Interviewer: The target is a thioredoxin-related protein from Alphaproteobacteria, with this sequence: MLRSFVLSAAMTVAFFSLAKAETVLLMAEERGCYWCARWTEEIGPIYPKTAVGKTAPLIRYNRRDETPDVLLTNSVRFTPTFILAHDGQEVGRIEGYPGEDFFWALLKSLFTDANIAIDETGKTNDS

The starting binder is a nanobody of 121 residues: QVQLVESGGGVVQPGRSLRLSCAASGFTSGLAFMGWYRQAPGKQRELVARIDIRKGKTNYADSVKGRFTISRDNSKNTMYLQMNSLKPEDTAVYYCAALERLGGPNWELYWGQGTQVTVSS

Folding the sequences together gives this model.
């Protein structure tokens, strides 16, 4: 019984329901945001090709619009703000964009802190 | 004003050890990461080792895992790189780097001037 609900009948569920671990990276941005534009130029084209990007697909939104369906730990006060979300809940964030090299370092640190494995079926790691 | 000063580079034979030091001064609070990067002639700069200042967590490039150790002296804001079992391919200029969070979304990245490490007989 118990846990995963693929077999939801009254009967106990097997542990083989694939709870798809839904990991996404939210990017809160706004019009005229210089560092949002820098990120978009430097990281944006390559992000979906990386193992990190395949594990946590990017969802961009304007911070003045409705927040995606994710429970945030705190309001978004800066742009860009990157929010790592797992199963609909924020597990970490990066406020601002510190440049290419350290963006990857900070993001991978968030994965590690949340015990989220990076999907290696994609591109080779490039940190 | 943050300054990073590397020392400890030199010429050594393969299989020997060196210890690099990076003395950080002038920063206030909010130092997030420190690390070592290296650049060989004609190559792009690459990460060697990085330490999260607040959490103490370390990260290493695959090429140096098991041979290099990054550490920090909290009392002096000095970071070290112990380099054991040096190989010719470790020959490069080694740079200390530090990432400071200045407040809110503001970050600043500092680089040292570099110290040469040459591994050859």
């Amino acid at each position: 019984m118990l846990r995963s609900f693929v077999l939801s009948a009254a009967m106990t569920v097997a542990f083989f329901s694939l709870a798809k671990a839904e990991t996404v990276l939210l990017m809160a941005e706004e019009r005229g945001c210089y560092w949002c534009a820098r990120w978009t130029e430097e990281i944006g084209p390559i992000y979906p090709k990386t193992a990190v990007g395949k594990t946590a697909p990017l969802i961009r939104y304007n911070r003045r619009d409705e927040t995606p369906d994710v429970l945030l730990t705190n309001s978004v006060r800066f742009t860009p703000t990157f929010i790592l979300a797992h199963d609909g809940q924020e597990v970490g964030r990066i406020e601002g964009y510190p440049g290419e090299d350290f963006f990857w370092a900070l993001l991978k640190s968030l994965f590690t802190d949340a015990n989220i494995a990076i999907d290696e079926t994609g591109k080779t790691n490039d940190s | 004003q943050v300054q990073l000063v590397e020392s400890g580079g030199g010429v050594v034979q393969p299989g020997r050890s060196l210890r690099l030091s990076c003395a950080a001064s002038g920063f206030t609070s909010g130092l997030a990461f420190m690390g070592w990067y290296r650049q060989a002639p004609g190559k792009q700069r690459e990460l060697v080792a990085r330490i999260d200042i607040r959490k103490g967590k370390t990260n290493y490039a695959d090429s140096v895992k098991g041979r290099f150790t990054i550490s920090r002296d909290n009392s002096k804001n000095t970071m070290y790189l112990q380099m054991n079992s040096l190989k010719p391919e470790d020959t490069a200029v080694y740079y200390c780097a530090a990432l400071e969070r200045l407040g809110g979304p503001n970050w600043e990245l500092y680089w040292g001037q570099g110290t040469q490490v040459t591994v050859s007989s």

Where do the two meet?

Designer: On a target helix carrying D101, F102, A105, L106, S109, T112 and D113, together with the neighbouring stretch from I94 to P98 and the loop residue F78. Numbering runs sequentially along each chain, without an antibody scheme. All the structures are computed models, and every effect on binding is predicted from them rather than measured.

Interviewer: The first trial puts G104W and P105V into the binder's CDR3. Which way does binding move?

Designer: Sharply downward, in the prediction. In the starting design, G104 grazes target F78 and E95, while P105 rests against F78. The variant has no reliable bound arrangement. The loop may lack room for tryptophan, but neither swap can be blamed separately. The starting design remains the current lead.

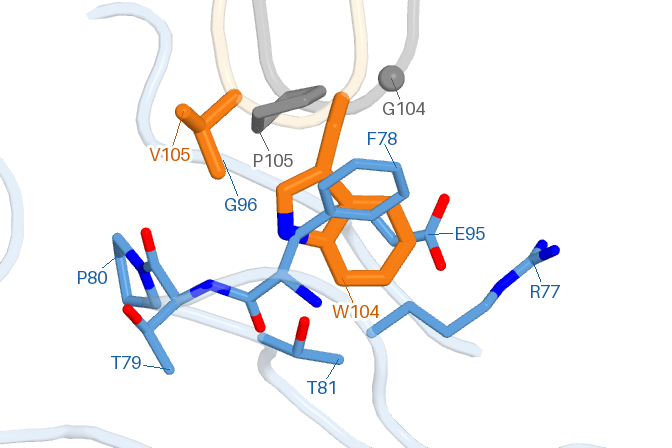
G104W and P105V laid onto the earlier pose near target F78, E95 and G96, with old side chains gray, new ones orange and target residues blue. In every panel, a dashed line is a polar contact in that particular model; the text counts only contacts that most of the models share.

Interviewer: Would R50Q, in CDR2, outcompete the current lead?

Designer: No, it is predicted to lose by a wide margin. Binder R50 lies against target F102 and A105, and with glutamine the nanobody cannot be placed with confidence. The shorter, neutral side chain may lack the reach or charge that suits this spot. R50 stays.

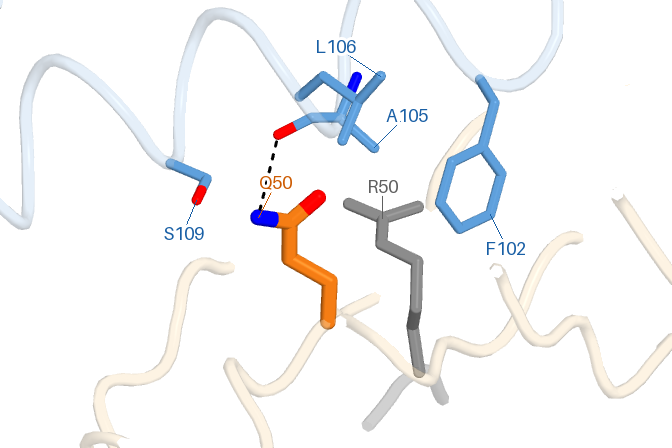
R50Q beside target F102, A105, L106 and S109.

Interviewer: After A97F and G104D in CDR3, does the nanobody bind more or less avidly?

Designer: Far less avidly, the models suggest. Binder A97 has no lasting target contact, G104 only brushes target F78 and E95, and the variant yields no trustworthy complex. Bulk at the loop's base or the loss of a flexible glycine could distort CDR3. Both swaps are dropped.

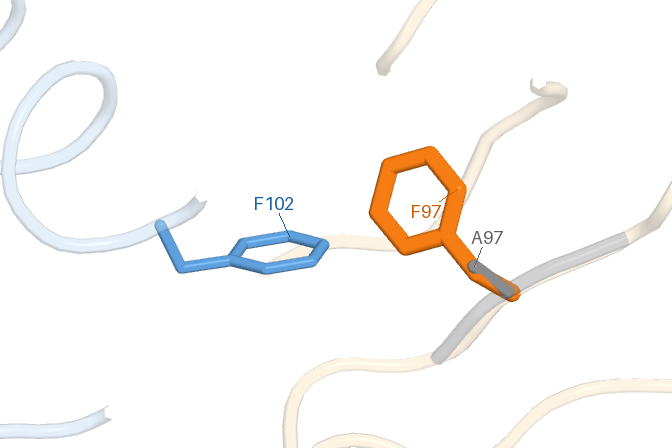
A97F laid onto the earlier pose, with target F102.

Interviewer: What direction does binding take with P105G, also in CDR3?

Designer: Upward: predicted binding improves. Proline's packing against target F78 gives way to glancing contacts with F78, E95, G96 and Y97. Elsewhere, binder R50 and K55 stop packing against target A105 and D113 respectively, and binder R101 loses its salt bridge to target E95. These contacts don't explain the gain, though glycine may let the loop settle with less strain. P105G joins the current lead.

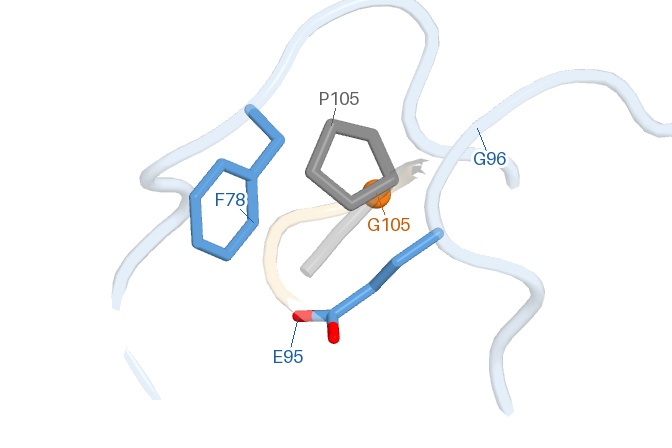
P105G near target F78, E95 and G96.

Interviewer: Would F33Y in CDR1, with G104M in CDR3, beat that design?

Designer: No, it is expected to lose heavily. Binder F33 nestles against target F102, A105 and L106, while G104 skims F78. No dependable placement emerges for the variant. Tyrosine's hydroxyl may be costly to bury on that hydrophobic patch, although the methionine could also be responsible. Neither is kept.

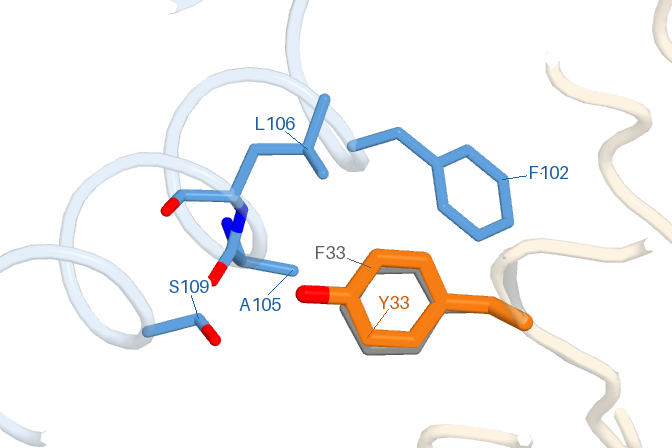
F33Y laid onto the earlier pose beside target F102, A105, L106 and S109.

Interviewer: Does K57R, in CDR2, make binding more or less avid?

Designer: More avid, by prediction. In the current lead, the lysine only just reaches target T112. Arginine packs against T112, hydrogen bonds to S109 and forms a salt bridge with D113. Its broad guanidinium group probably spans this polar part of the target helix better than lysine's single amine. R57 is carried forward.

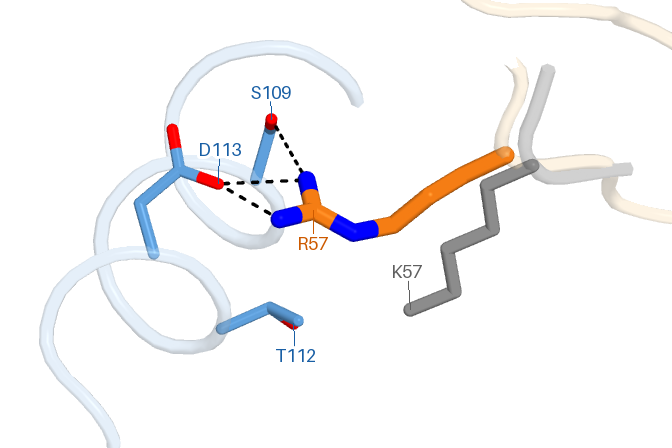
K57R with target S109, T112 and D113.

Interviewer: How does binding shift with W107Y in CDR3?

Designer: Modelled binding deteriorates greatly. Tryptophan hydrogen bonds to the backbone of target E95 and covers G96, P98 and L106. Tyrosine keeps the hydrogen bond and the contacts with G96 and P98, but exchanges L106 for Y97. That suggests the larger indole matters because it bridges the target's loop and helix. W107 stays.

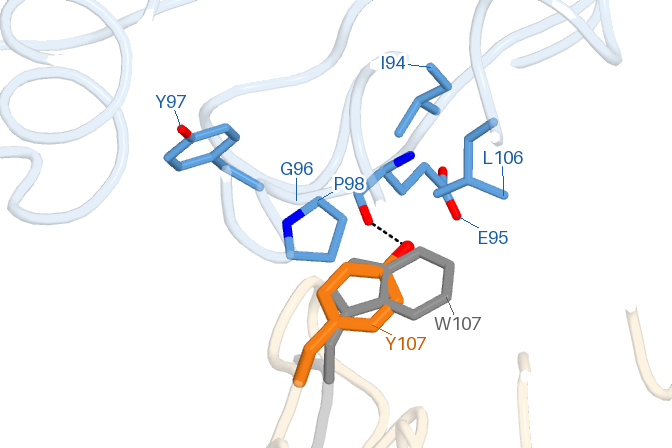
W107Y beside target I94 through P98 and L106.

Interviewer: Would the CDR2 pair D52E and R54E outcompete the current lead?

Designer: Yes, it is predicted to. Binder D52 scarcely reaches target S109, whereas E52, one methylene longer, hydrogen bonds to it. Position 54 makes no persistent contact as either arginine or glutamate. The new bond is a plausible reason, but the charge reversal could contribute too. Both swaps are kept.

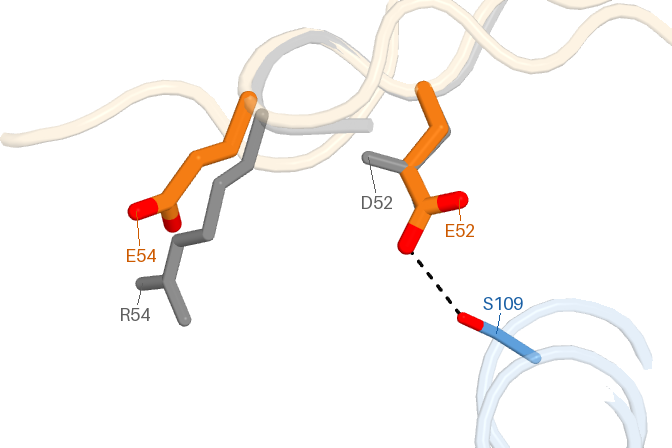
D52E and R54E with target S109.

Interviewer: With R50E in CDR2 and L99E in CDR3, is binding tighter or looser?

Designer: Much looser, as computed. Binder R50 here forms a salt bridge with target D101 and leans on F102 and A105, while binder L99 sits against target P98 and F102. The variant finds no convincing fit. One glutamate may repel D101 and the other may bury a charge against hydrophobic surface. The current lead stands.

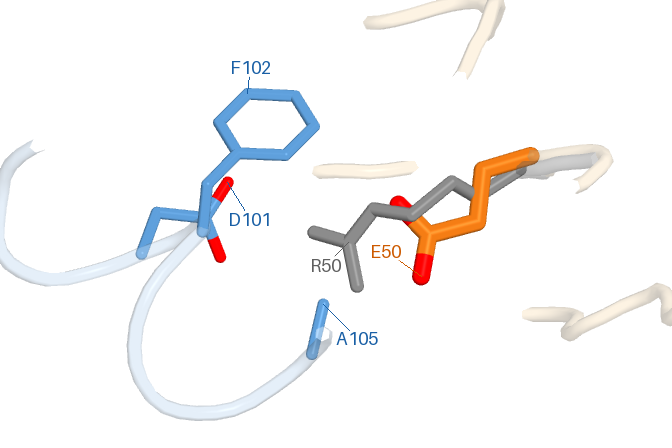
R50E laid onto the earlier pose near target D101, F102 and A105.

Interviewer: Which way does binding go with A32I in CDR1 and L109I in CDR3?

Designer: Up, according to the prediction. Binder A32 has no stable contact, while I32 lightly touches target L106. Binder position 109 meets target F102 before and after, and binder L99 gains packing against L106. The branched side chains may make the hydrophobic cluster fit more snugly, though their contributions cannot be separated. Both enter the current lead.

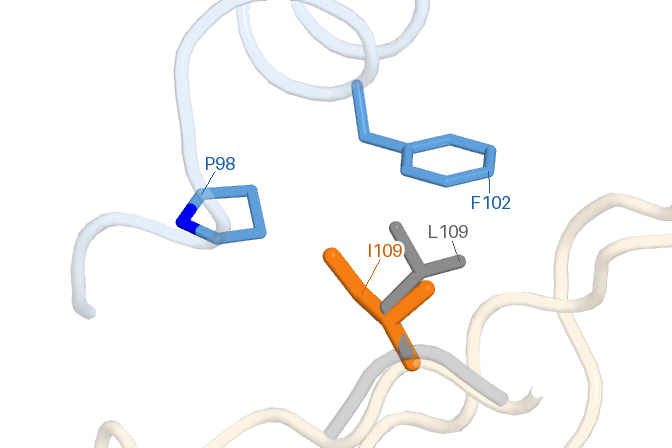
L109I beside target P98 and F102.

Interviewer: Would F33I in CDR1 with I109M in CDR3 win against that design?

Designer: No, the models put it far behind. Binder F33 covers target F102, A105 and L106, but I33 reaches only F102. Binder M109 keeps F102 and adds target P98 and G99, while binder R50 loses its hold on F102. Thinner coverage of the helix probably outweighs the methionine's extra contacts, though the swaps are not isolated. Neither is retained.

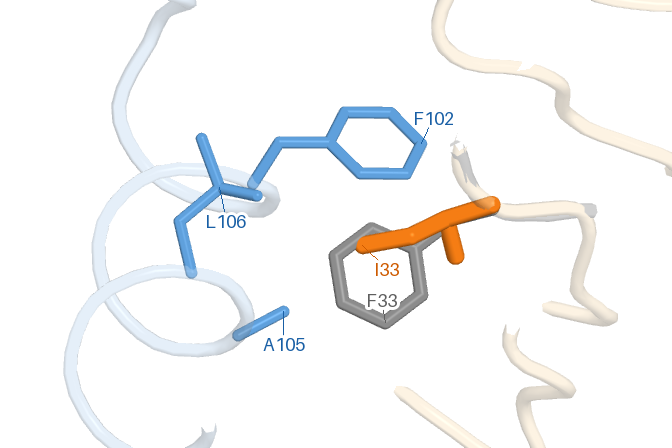
F33I with target F102, A105 and L106.

Interviewer: After A98F in CDR3, does it bind more or less avidly?

Designer: Less avidly, in the prediction. Binder A98 grazes target F102, yet the larger phenylalanine makes no consistent target contact. Framework residue Y37 gains packing against F102, so the contacts offer no clear explanation. The ring may crowd the nanobody's own loop. A98 stays.

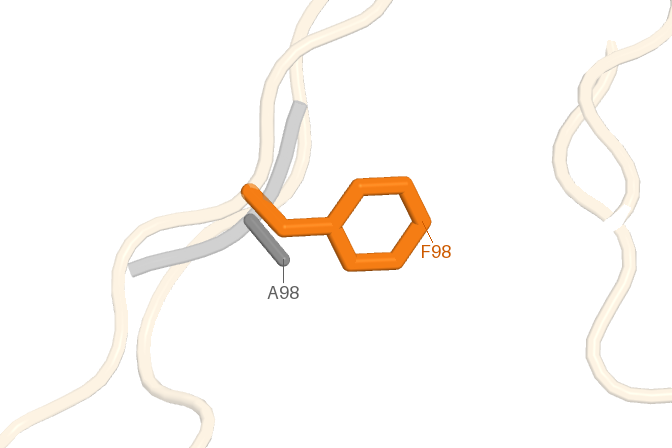
A98F, with no target residue close enough to draw.

Interviewer: What is the direction for G104Y and I109W, both in CDR3?

Designer: Computed binding falls steeply. Binder Y104 packs against target F78, which glycine only brushes, and W109 meets target F102 as isoleucine does. The contacts don't account for the loss. Either ring might strain the loop, and both are left out.

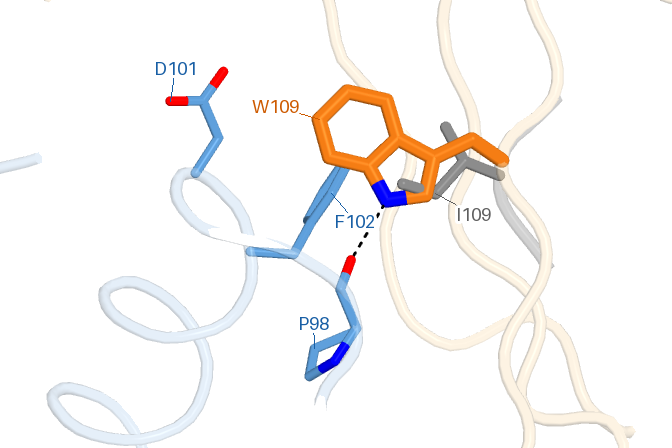
I109W near target P98, D101 and F102.

Interviewer: Would A98V, in CDR3, outcompete the current lead?

Designer: Plausibly not; they are predicted to be about evenly matched. Alanine's faint contact with target F102 disappears, and valine makes no steady one of its own. This position seems to tolerate a modest increase in size better than a phenyl ring. The current lead keeps alanine.

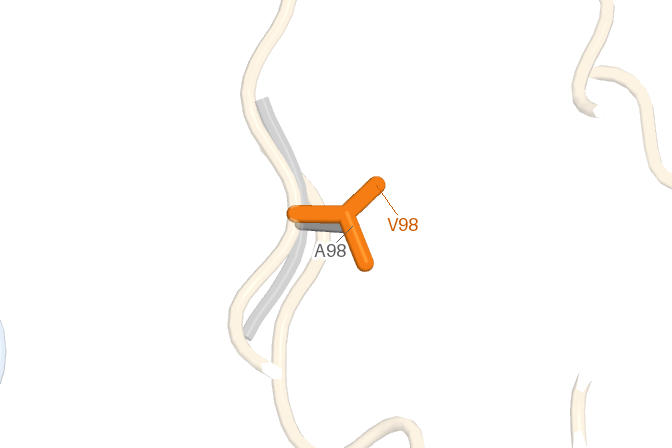
A98V, with no target residue near enough to show.

Interviewer: Does L99F, in CDR3, strengthen or weaken binding?

Designer: It greatly weakens predicted binding. Leucine lies against target F102 and L106, and phenylalanine keeps both while adding P98. However, binder W107 loses its packing against target G96. The rigid ring may nudge the tryptophan out of its seat, so a contact gained at one position could cost a better one nearby. L99 stays.

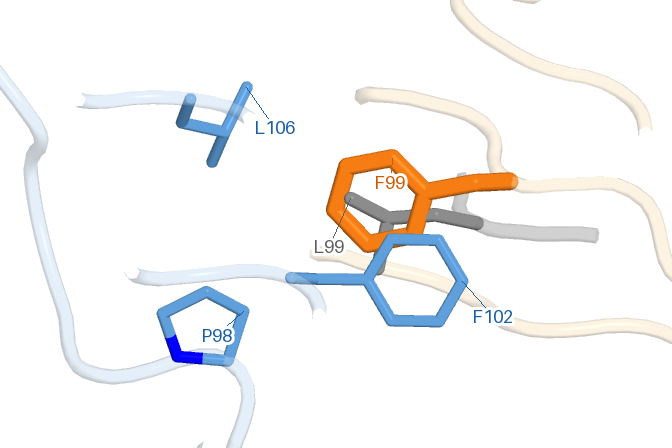
L99F with target P98, F102 and L106.

Interviewer: Where does binding go with R50K in CDR2 and G105V in CDR3?

Designer: Far downward, as modelled. Binder R50 rests on target F102 and A105, and binder G105 skims target F78, E95 and G96. The variant has no credible bound position. Lysine preserves the charge but lacks arginine's flat end group, and valine restricts the backbone, so either could be the cause. Neither is adopted.

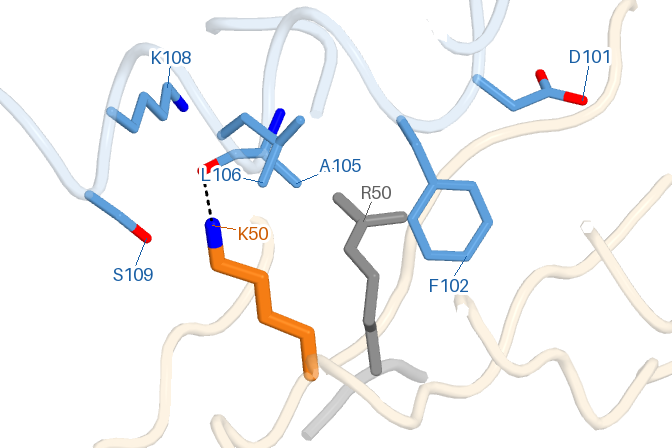
R50K near target D101, F102, A105 and S109.

Interviewer: Which design is best overall?

Designer: The one carrying A32I, D52E, R54E, K57R, P105G and L109I, which is predicted to bind far better than the start: QVQLVESGGGVVQPGRSLRLSCAASGFTSGLIFMGWYRQAPGKQRELVARIEIEKGRTNYADSVKGRFTISRDNSKNTMYLQMNSLKPEDTAVYYCAALERLGGGNWEIYWGQGTQVTVSS

Its interface is modelled with confidence, and includes framework Y37 packing against target D101 and hydrogen bonding to it.

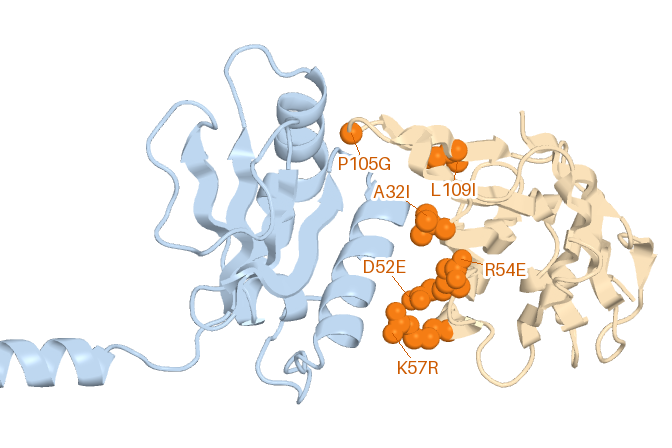
The whole final complex, with the target pale blue, the binder pale orange and side chains that differ from the start as orange spheres.

Interviewer: What does this target want from a binder?

Designer: The predictions favor closely fitted hydrophobic cover around target F102, A105 and L106, supplied by binder F33, L99 and I109, with R50 lying alongside. They favor tryptophan at binder position 107, bonding to the backbone of target E95 while reaching L106. Around target S109, T112 and D113 they favor long polar side chains: arginine at 57, K55 as another partner for D113, and possibly glutamate at 52. In CDR3, they prefer glycine at 105 and a small residue at 98.

They disfavor glutamine at binder position 50, tyrosine at 107 and phenylalanine at 98 or 99. Every variant replacing binder F33 or G104 also fares badly, though always alongside another swap. Against this surface, the models appear to reward side chains that fit together more than added bulk.